A phenylalanine lay in a long hydrophobic groove on the target, a fimbrial protein from Paraburkholderia, offering both its ring and its backbone to a partner strand. That strand belonged to a 63-residue minibinder. Every structure and binding outcome described here was computed, and none was measured.

Target sequence: MKVSPAVVAASTCSVTSTSVAVTLPQAYTGRLPTAGATTGATPFNLALDCSPGTRVNVTLTDASNASNTSTTLSLAPGSTATGIGLQVLNGSTPIAYGPDSAAAGNQNQWLAGTAAGGSMTIPLTAQYVRTPGTVAPGTVKGLATFTMSYQ

Starting binder: MKYTYPIEFDEGELIPYKDGYYVSPKAIYFRNKKGEIVKKLPLPKNKKYTEEEQDELIEELKQ

Folding the sequences together gives this model.
């Protein structure tokens, strides 16, 4: 009699969106009248292929300012606009940035979902946010990373 | 194994609103080149407008 090994399926995903590009819209200064105002909401997805039951935890990191733990992404080098940043929303909730770590309990890590198996998307939304201070028109670039943790 | 992947936000542009229309939760304003408010459309409290709905209201205010 052949005894099949007890296989504990690794709770894991393959990231299929290994380089995510978000094309930001033009935005008007007039839609950003005060600090905290937002405009230019642009949906995007993180795409994964997961084993069933995988608990998918994510941390976003501001790659232009590694110490940033706020909800406002710094503008990346090459940007000429001032007085704004970028938010990434989970639904209607701005996501705070955290350290580049896959550790369980990483600061501002969130549970994005439990996979059903196979293809999984994590829907997110990028948008402009007015910060305190003077706003000036110009180009806008942002650079973040997402870090997966499977628990 | 790699667990960290880039997200690039690009092509963004913040431009001046040449016609001077501004949107707040309470009203849509038009400011002239001197910065004075010369038109105002009050908005209902506690009603959220999409950017498309706001654009329609701005076009009506221009008339």
């Amino acid at each position: 009699m052949k005894v099949s090994p007890a296989v504990v399926a690794a709770s894991t995903c393959s990231v299929t969106s290994t380089s995510v590009a978000v094309t930001l819209p033009q935005a008007y200064t007039g839609r950003l009248p005060t600090a905290g105002a937002t405009t230019g909401a642009t949906p995007f997805n993180l795409a994964l292929d997961c084993s069933p039951g995988t608990r998918v935890n994510v941390t976003l990191t501001d790659a232009s300012n590694a110490s940033n733990t706020s909800t406002t992404l710094s503008l990346a080098p090459g940007s000429t606009a001032t007085g704004i940043g970028l938010q990434v929303l989970n639904g209607s909730t701005p996501i705070a940035y955290g350290p580049d770590s896959a550790a369980a309990g990483n600061q501002n890590q969130w549970l994005a979902g439990t996979a059903a198996g196979g293809s999984m998307t994590i829907p997110l939304t990028a948008q402009y946010v007015r910060t305190p201070g003077t706003v000036a028109p110009g180009t806008v670039k942002g650079l973040a990373t997402f870090t997966m943790s499977y628990q | 194994m790699k667990y960290t992947y880039p997200i690039e936000f690009d092509e963004g542009e913040l431009i001046p609103y040449k016609d001077g229309y501004y949107v707040s939760p309470k009203a849509i304003y038009f400011r002239n080149k001197k910065g004075e408010i010369v038109k105002k459309l009050p908005l209902p409290k506690n009603k959220k407008y999409t950017e498309e709905e706001q654009d329609e209201l701005i076009e009506e205010l221009k008339q």

The phenylalanine was target Phe146, against which the binder's Tyr5 and Ile7 rested. The binder's first strand ran between target segments Val20 to Leu24 and Gly142 to Met148, making backbone hydrogen bonds to both. After a loop at Glu11, a second strand continued the pairing, while a binder helix lay near target Arg31. Each mutant was compared with the working design, meaning the best one found up to that point.

## Mutant 1: F9H

In the F9H mutant, predicted recognition of the target was far poorer. Phe9, on the first strand, had filled a pocket lined by target residues including Val22, Leu24, Phe44, Leu73 and Leu86. With histidine, the binder could not be placed reliably. A smaller, polar ring probably suited this oily pocket badly, and Phe9 stayed.

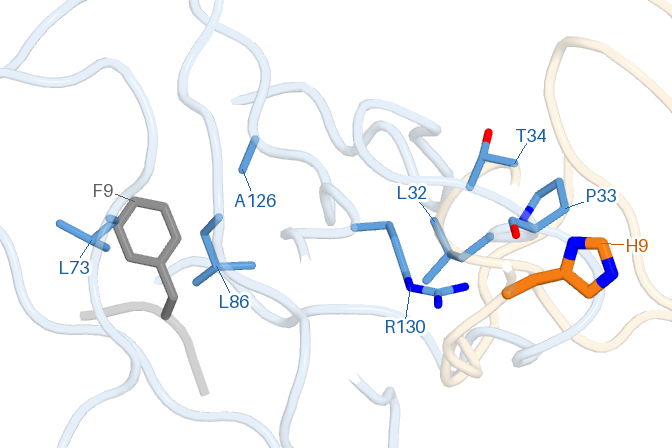
F9H laid onto the earlier pose, with the old side chain gray, the new one orange, and target residues including Leu73, Leu86 and Ala126 blue. The close-ups each come from a single predicted structure, whose polar contacts are dashed; the text follows the consensus of the predictions, so the two can differ.

## Mutant 2: F9Q

Relative to the working design, F9Q was predicted to be highly detrimental to binding. Again no dependable pose emerged, and the mutant was dropped. Glutamine, like histidine, has polar atoms that are costly to bury without hydrogen-bond partners, so both results suggested a need for nonpolar bulk here.

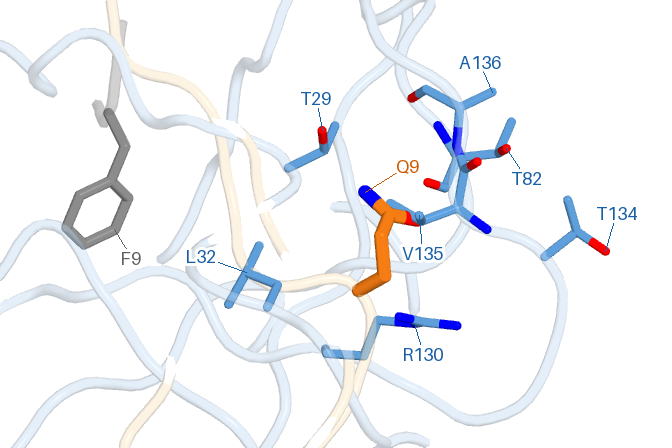
F9Q superimposed on the earlier pose, with target Thr29, Leu32, Thr82 and Arg130.

## Mutant 3: P6E, Y22D, Q54R

As far as modelled binding went, P6E, Y22D and Q54R together were detrimental. Pro6 on the first strand had touched target Ser19, Tyr22 on the third had touched target Gly30, and Gln54 in the helix had hydrogen-bonded to target Arg31. The mutant's placement was uncertain, so none of the new charges could be singled out. The set was discarded.

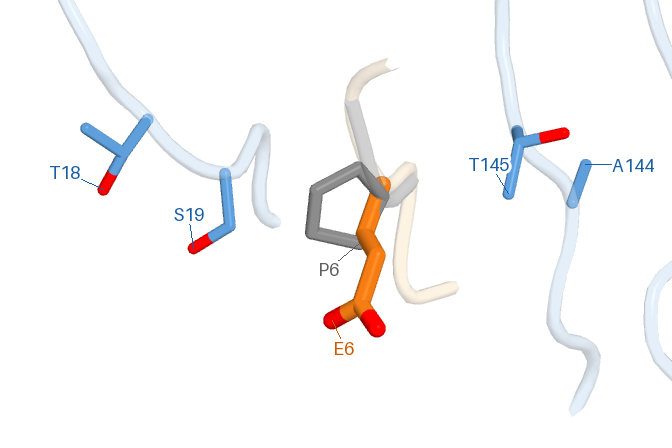
P6E with target Thr18, Ser19, Ala144 and Thr145.

## Mutant 4: P16Y

P16Y gave what was predicted to be a better binder than the working design. On the second strand, tyrosine lay against target Pro137, as proline had. Binder Leu14 and Tyr22 gained contact with target Tyr28, and binder Pro25 with target Gly138. In exchange, Tyr22 left target Gly30, and hydrogen bonds to target Thr29 and Thr39 disappeared.

Proline restricts the backbone and lacks an amide hydrogen, so tyrosine may have let the strand settle more comfortably. P16Y was carried forward.

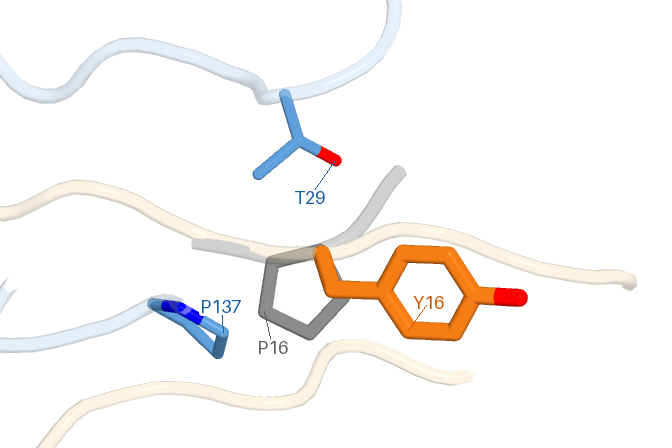
P16Y beside target Thr29 and Pro137.

## Mutant 5: E13K

In the E13K mutant, computed recognition of the target was poorer. Lysine preserved this second-strand position's backbone hydrogen bonds to target Ala27 and Tyr128, but lost the bond that glutamate had made to target Gln26. A new salt bridge between binder Glu51 and target Arg130 apparently did not offset that loss and some lost packing elsewhere. Glu13 was retained.

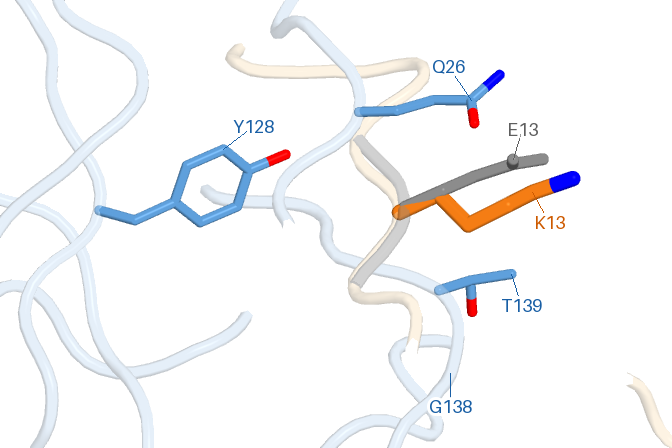
E13K with target Gln26, Tyr128, Gly138 and Thr139.

## Mutant 6: M1L, Y3F, K48Q

The loop mutations M1L, Y3F and K48Q were together predicted to be neutral for binding. Met1 had only grazed target Thr12, and leucine found no lasting partner. Phe3 reproduced tyrosine's contacts with target Ala102, Met148 and Tyr150, suggesting that the hydroxyl added little. Gln48 traded packing against target Thr80 and Thr82 for a hydrogen bond to the Thr80 backbone. The working design was unchanged.

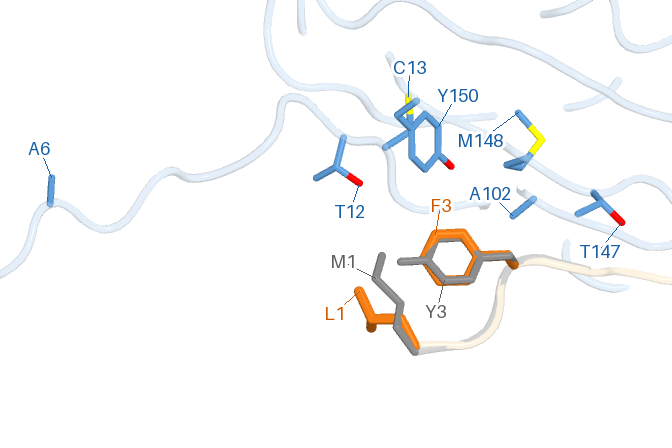
Y3F and M1L with target Thr12, Ala102, Met148 and Tyr150.

## Mutant 7: P6E

For predicted binding, P6E alone was detrimental. Glutamate kept the contact with target Ser19 and the backbone bond to target Val20, while binder Tyr5 gained contact with target Met148, so the contacts did not explain the decline. P6E could thus have contributed to the result of mutant 3, and Pro6 remained.

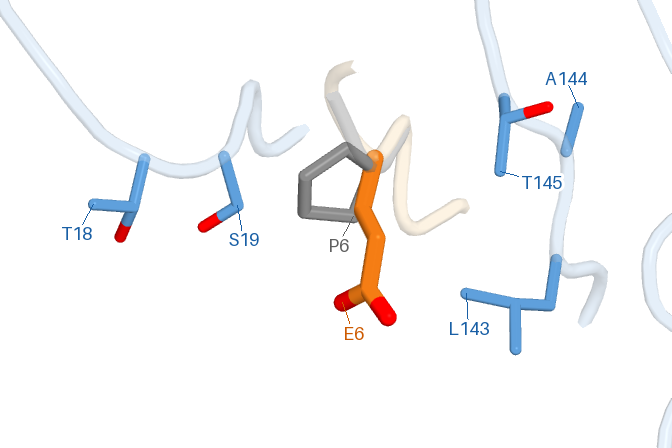
P6E near target Ser19, Leu143 and Thr145.

## Mutant 8: D10Y, E11I, E13V

With D10Y, E11I and E13V, the design was expected to bind far more poorly. Around the junction of the strands, Asp10 had touched target Lys141, Glu11 had touched target Thr23, and Glu13 had bonded to target Gln26. The mutant had no trustworthy pose and was rejected. Replacing these acids with hydrophobic residues may have blurred the pattern that set which side chains faced the groove, though the individual effects were not separable.

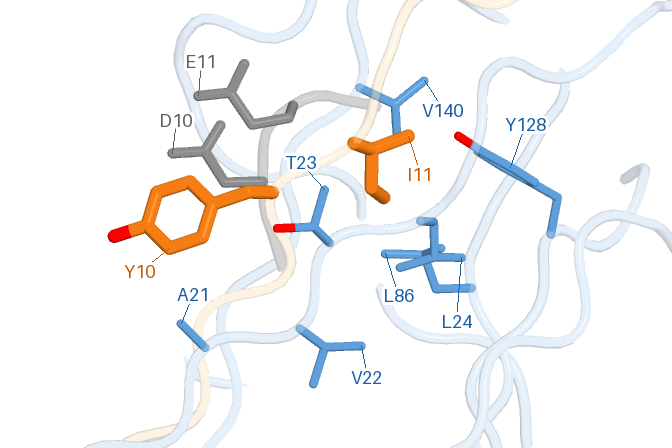
D10Y and E11I with target Val22, Thr23, Leu24 and Val140.

## Mutant 9: G12D

Modelled recognition of the target was much poorer in the G12D mutant. Gly12 had begun the second strand, pairing with the backbone of target Val140, and with aspartate the complex became uncertain. Glycine has only a hydrogen for a side chain, so a charged group probably lacked room where the strand lay close to the target. Gly12 stayed.

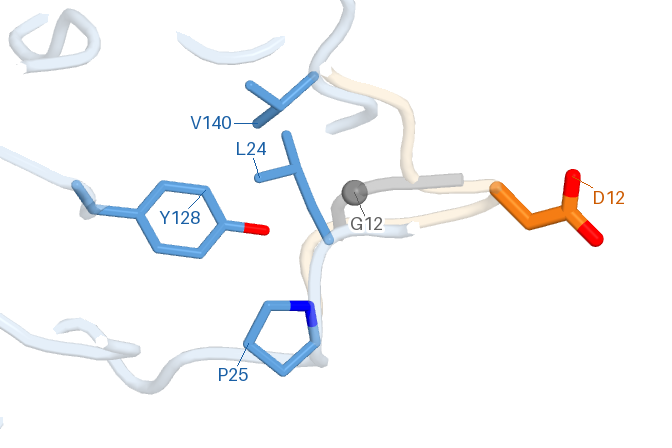
G12D laid onto the earlier pose, with target Leu24, Pro25, Tyr128 and Val140.

## Mutant 10: E13I, L14A, K48R

Against the working design, E13I, L14A and K48R were predicted to be strongly detrimental to binding. Leu14, on the second strand, had nestled among target residues including Ala27, Ala81, Ile84 and Pro137. Alanine would leave much of that space empty, and Ile13 could not make glutamate's bond to target Gln26. With no reliable pose, neither explanation could be separated from the change at loop position 48. None was kept.

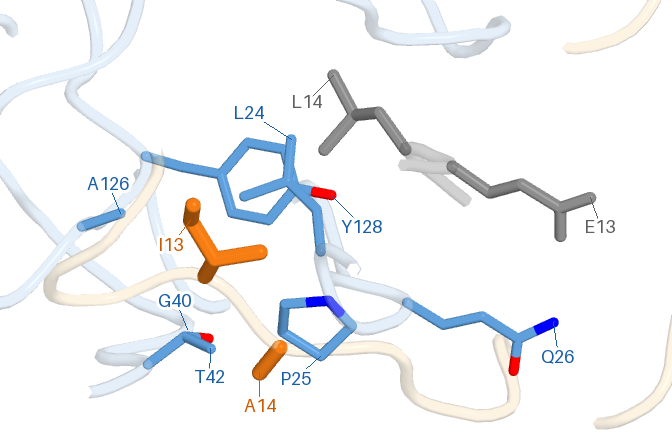
L14A and E13I overlaid on the earlier pose, with target Leu24, Gln26 and Tyr128.

## Mutant 11: L14Y

As far as computed binding went, L14Y was severely detrimental. Leucine had occupied its pocket while pairing with the backbone of target Gly138, whereas the tyrosine mutant found no convincing placement. Its longer, rigid, hydroxyl-tipped side chain probably did not fit, and Leu14 was retained.

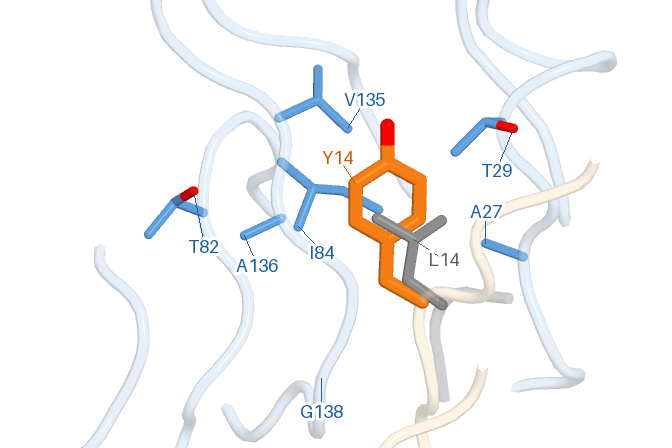
L14Y among target Ala27, Thr29, Ile84 and Gly138.

## Mutant 12: E11M

E11M made a far poorer predicted binder than the working design. Glu11, in the loop between strands, had rested on target Thr23. Methionine instead reached in among target Leu24, Leu86, Tyr128, Val140 and Lys141 and paired with the Val140 backbone. Meanwhile binder Ile7, Asp10 and Glu13 lost their contacts with target Phe44, Lys141 and Gln26, respectively.

Burying this side chain seemed to disturb its neighbours, a reminder that added local packing can carry a cost elsewhere. The mutation was dropped.

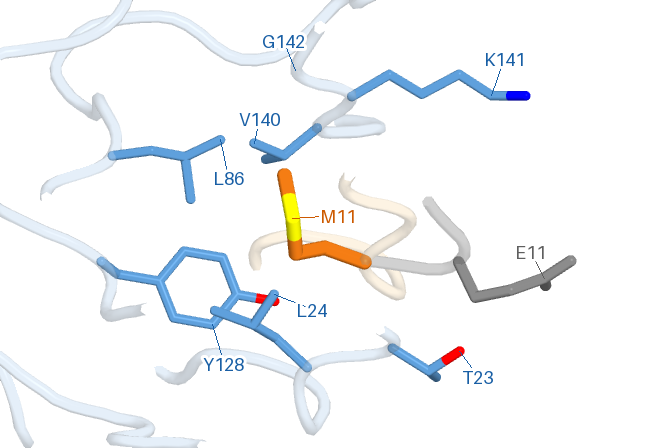
E11M with target Thr23, Leu24, Leu86, Tyr128 and Val140.

## Mutant 13: Y5F, E51Q, Q54V

In the mutant carrying Y5F, E51Q and Q54V, predicted recognition of the target was better. Phe5 kept tyrosine's contacts with target Val15, Thr18 and Phe146. In the helix, Glu51 had by now no stable partner, and Gln51 just brushed target Thr134 and Val135. Val54 lay against target Pro137, as Gln54 had in the working design.

A few contacts elsewhere were lost. Less polar side chains may have suited these surfaces, but no one mutation could take the credit. All three entered the working design.

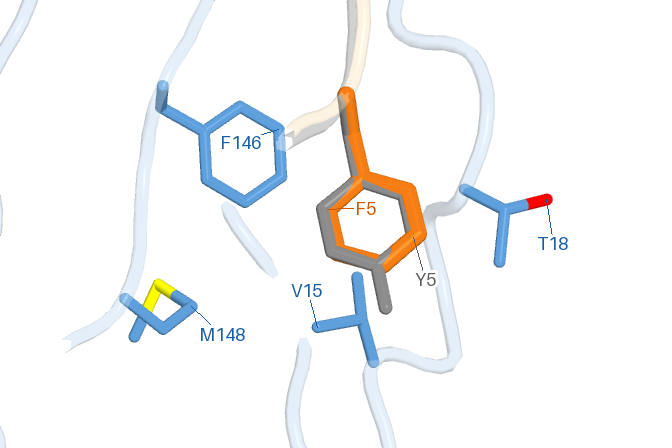
Y5F with target Val15, Thr18, Phe146 and Met148.

## Mutant 14: P25N

P25N was expected to be detrimental to binding relative to the new working design. At this loop position, asparagine touched target Gly138 and Thr139 just as proline had, so the contacts offered no explanation. Proline may have helped by stiffening the loop, and it was kept.

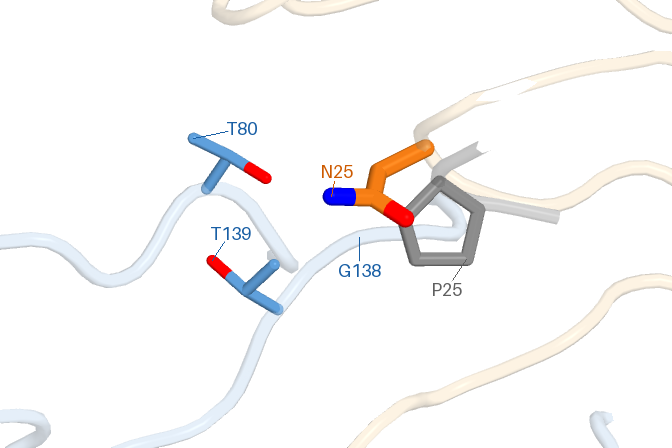
P25N near target Thr80, Gly138 and Thr139.

## Mutant 15: F5M, G12K, L14Y

For modelled binding, the combination of F5M, G12K and L14Y was very detrimental. No pose was dependable, and the set was discarded. L14Y had already done great harm alone, and lysine probably crowded the place where Gly12 met target Val140. The effect of removing the Phe5 ring from beside target Phe146 remained unknown.

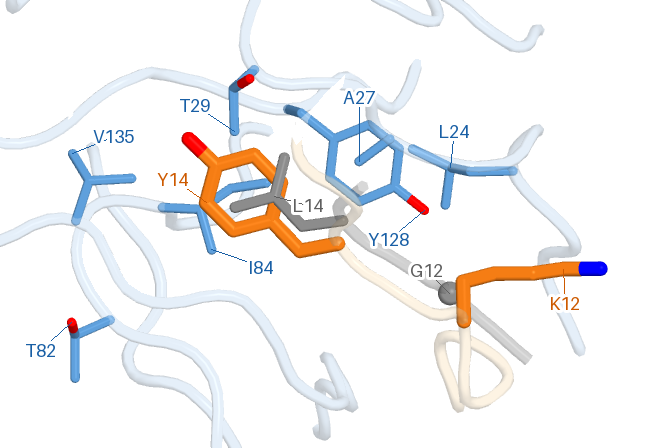
L14Y and G12K with target Leu24, Ala27, Ile84 and Tyr128.

## Mutant 16: D55E

D55E yielded a better predicted binder than the working design. At this stage neither aspartate nor glutamate at this helix position made lasting contact with the target. However, binder Tyr16 gained packing against target Val135, while binder Gln51 settled onto target Thr134 and hydrogen-bonded to the Val135 backbone. Glutamate favors helices more than aspartate does, so the benefit may have come indirectly from a steadier helix. D55E was carried forward.

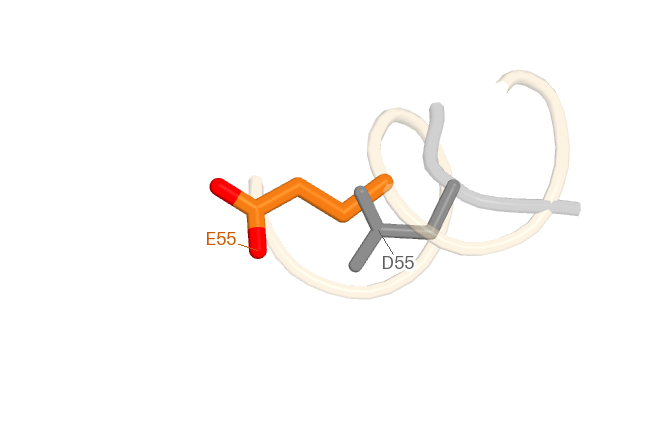
D55E, with no target residue near enough to be drawn.

## Mutant 17: I15L

In the I15L mutant, computed recognition of the target was far poorer. Leucine kept this second-strand position's packing against target Gln26 and Tyr28 and its backbone bonds to target Ala27 and Thr29. Binder Leu14 gained contact with Tyr28, but binder Tyr16, Tyr17 and Gln51 lost contacts with target Val135, Thr29 and Thr134, respectively.

Beta-branched isoleucine may have held the strand in shape better, although the contacts only partly accounted for so large a drop. Ile15 remained.

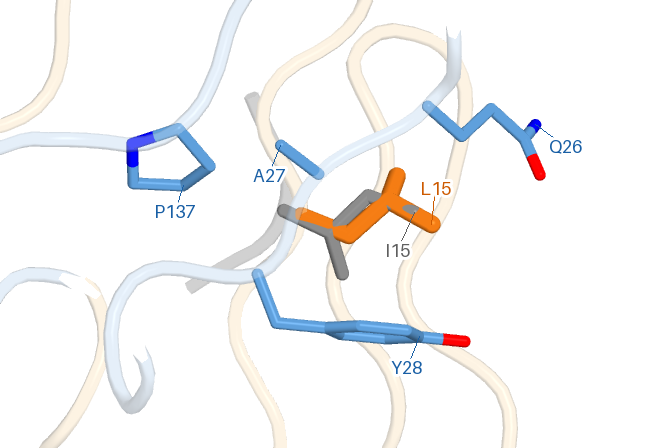
I15L with target Gln26, Ala27, Tyr28 and Pro137.

## Mutant 18: G12S

Relative to the working design, G12S was predicted to be detrimental to binding. Serine kept the backbone pairing with target Val140 and added hydrogen bonds to that backbone and to target Tyr128. Its neighbours also gained contacts, but binder Phe9 lost its packing against target Leu24 and Phe44, and binder Asp10 lost its backbone bond to Leu24. Even a small side chain apparently displaced the first strand, though the harm was less than with aspartate. Gly12 was kept.

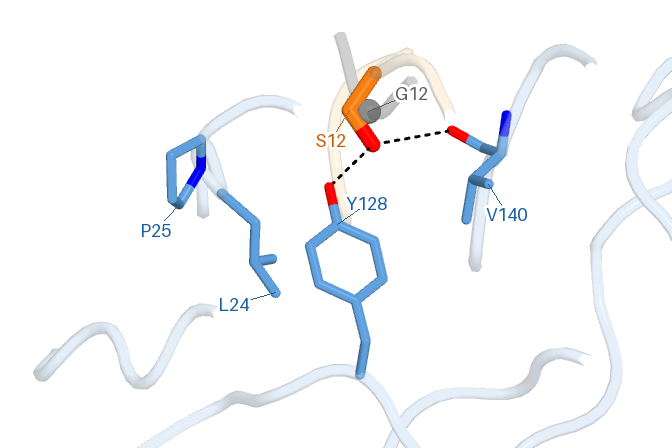
G12S with target Leu24, Pro25, Tyr128 and Val140.

## What the predictions favored

The best design overall was mutant 16, which carried Y5F, P16Y, E51Q, Q54V and D55E. It was predicted to be a far better binder than the starting design, with a confidently modelled interface.

Final binder: MKYTFPIEFDEGELIYYKDGYYVSPKAIYFRNKKGEIVKKLPLPKNKKYTQEEVEELIEELKQ

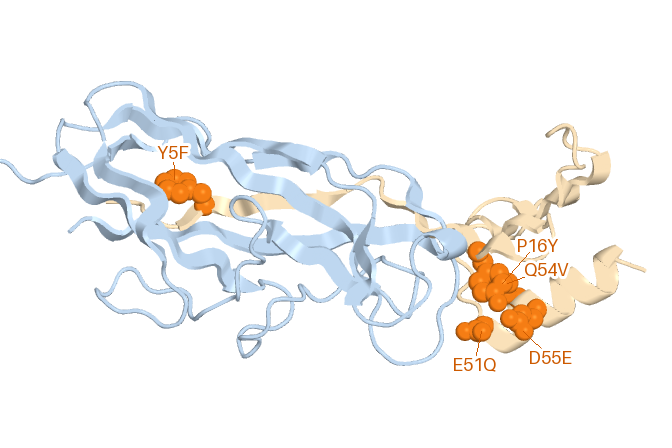
The whole final complex, with the target pale blue, the binder pale orange, and side chains that differ from the start as orange spheres.

The predictions favored a binder whose strands paired with both edges of the target's groove and filled it with nonpolar side chains. Binder Phe5 and Ile7 lay against target Phe146, Phe9 occupied the pocket by target Phe44 and Leu86, and Leu14 the pocket by target Ile84. Glycine was preferred at binder position 12, a glutamate reaching target Gln26 at 13, isoleucine at 15, and proline at 6 and 25. Gains came from Tyr16 near target Pro137, from Phe5, Gln51 and Val54 as a group, and from Glu55 in the helix.

The predictions disfavored polar residues at position 9, any tested side chain at 12, tyrosine at 14, and methionine in place of Glu11. They also warned against judging a mutation by its own contacts, since new packing or hydrogen bonds at one position could come with a poorer fit along the rest of the strand.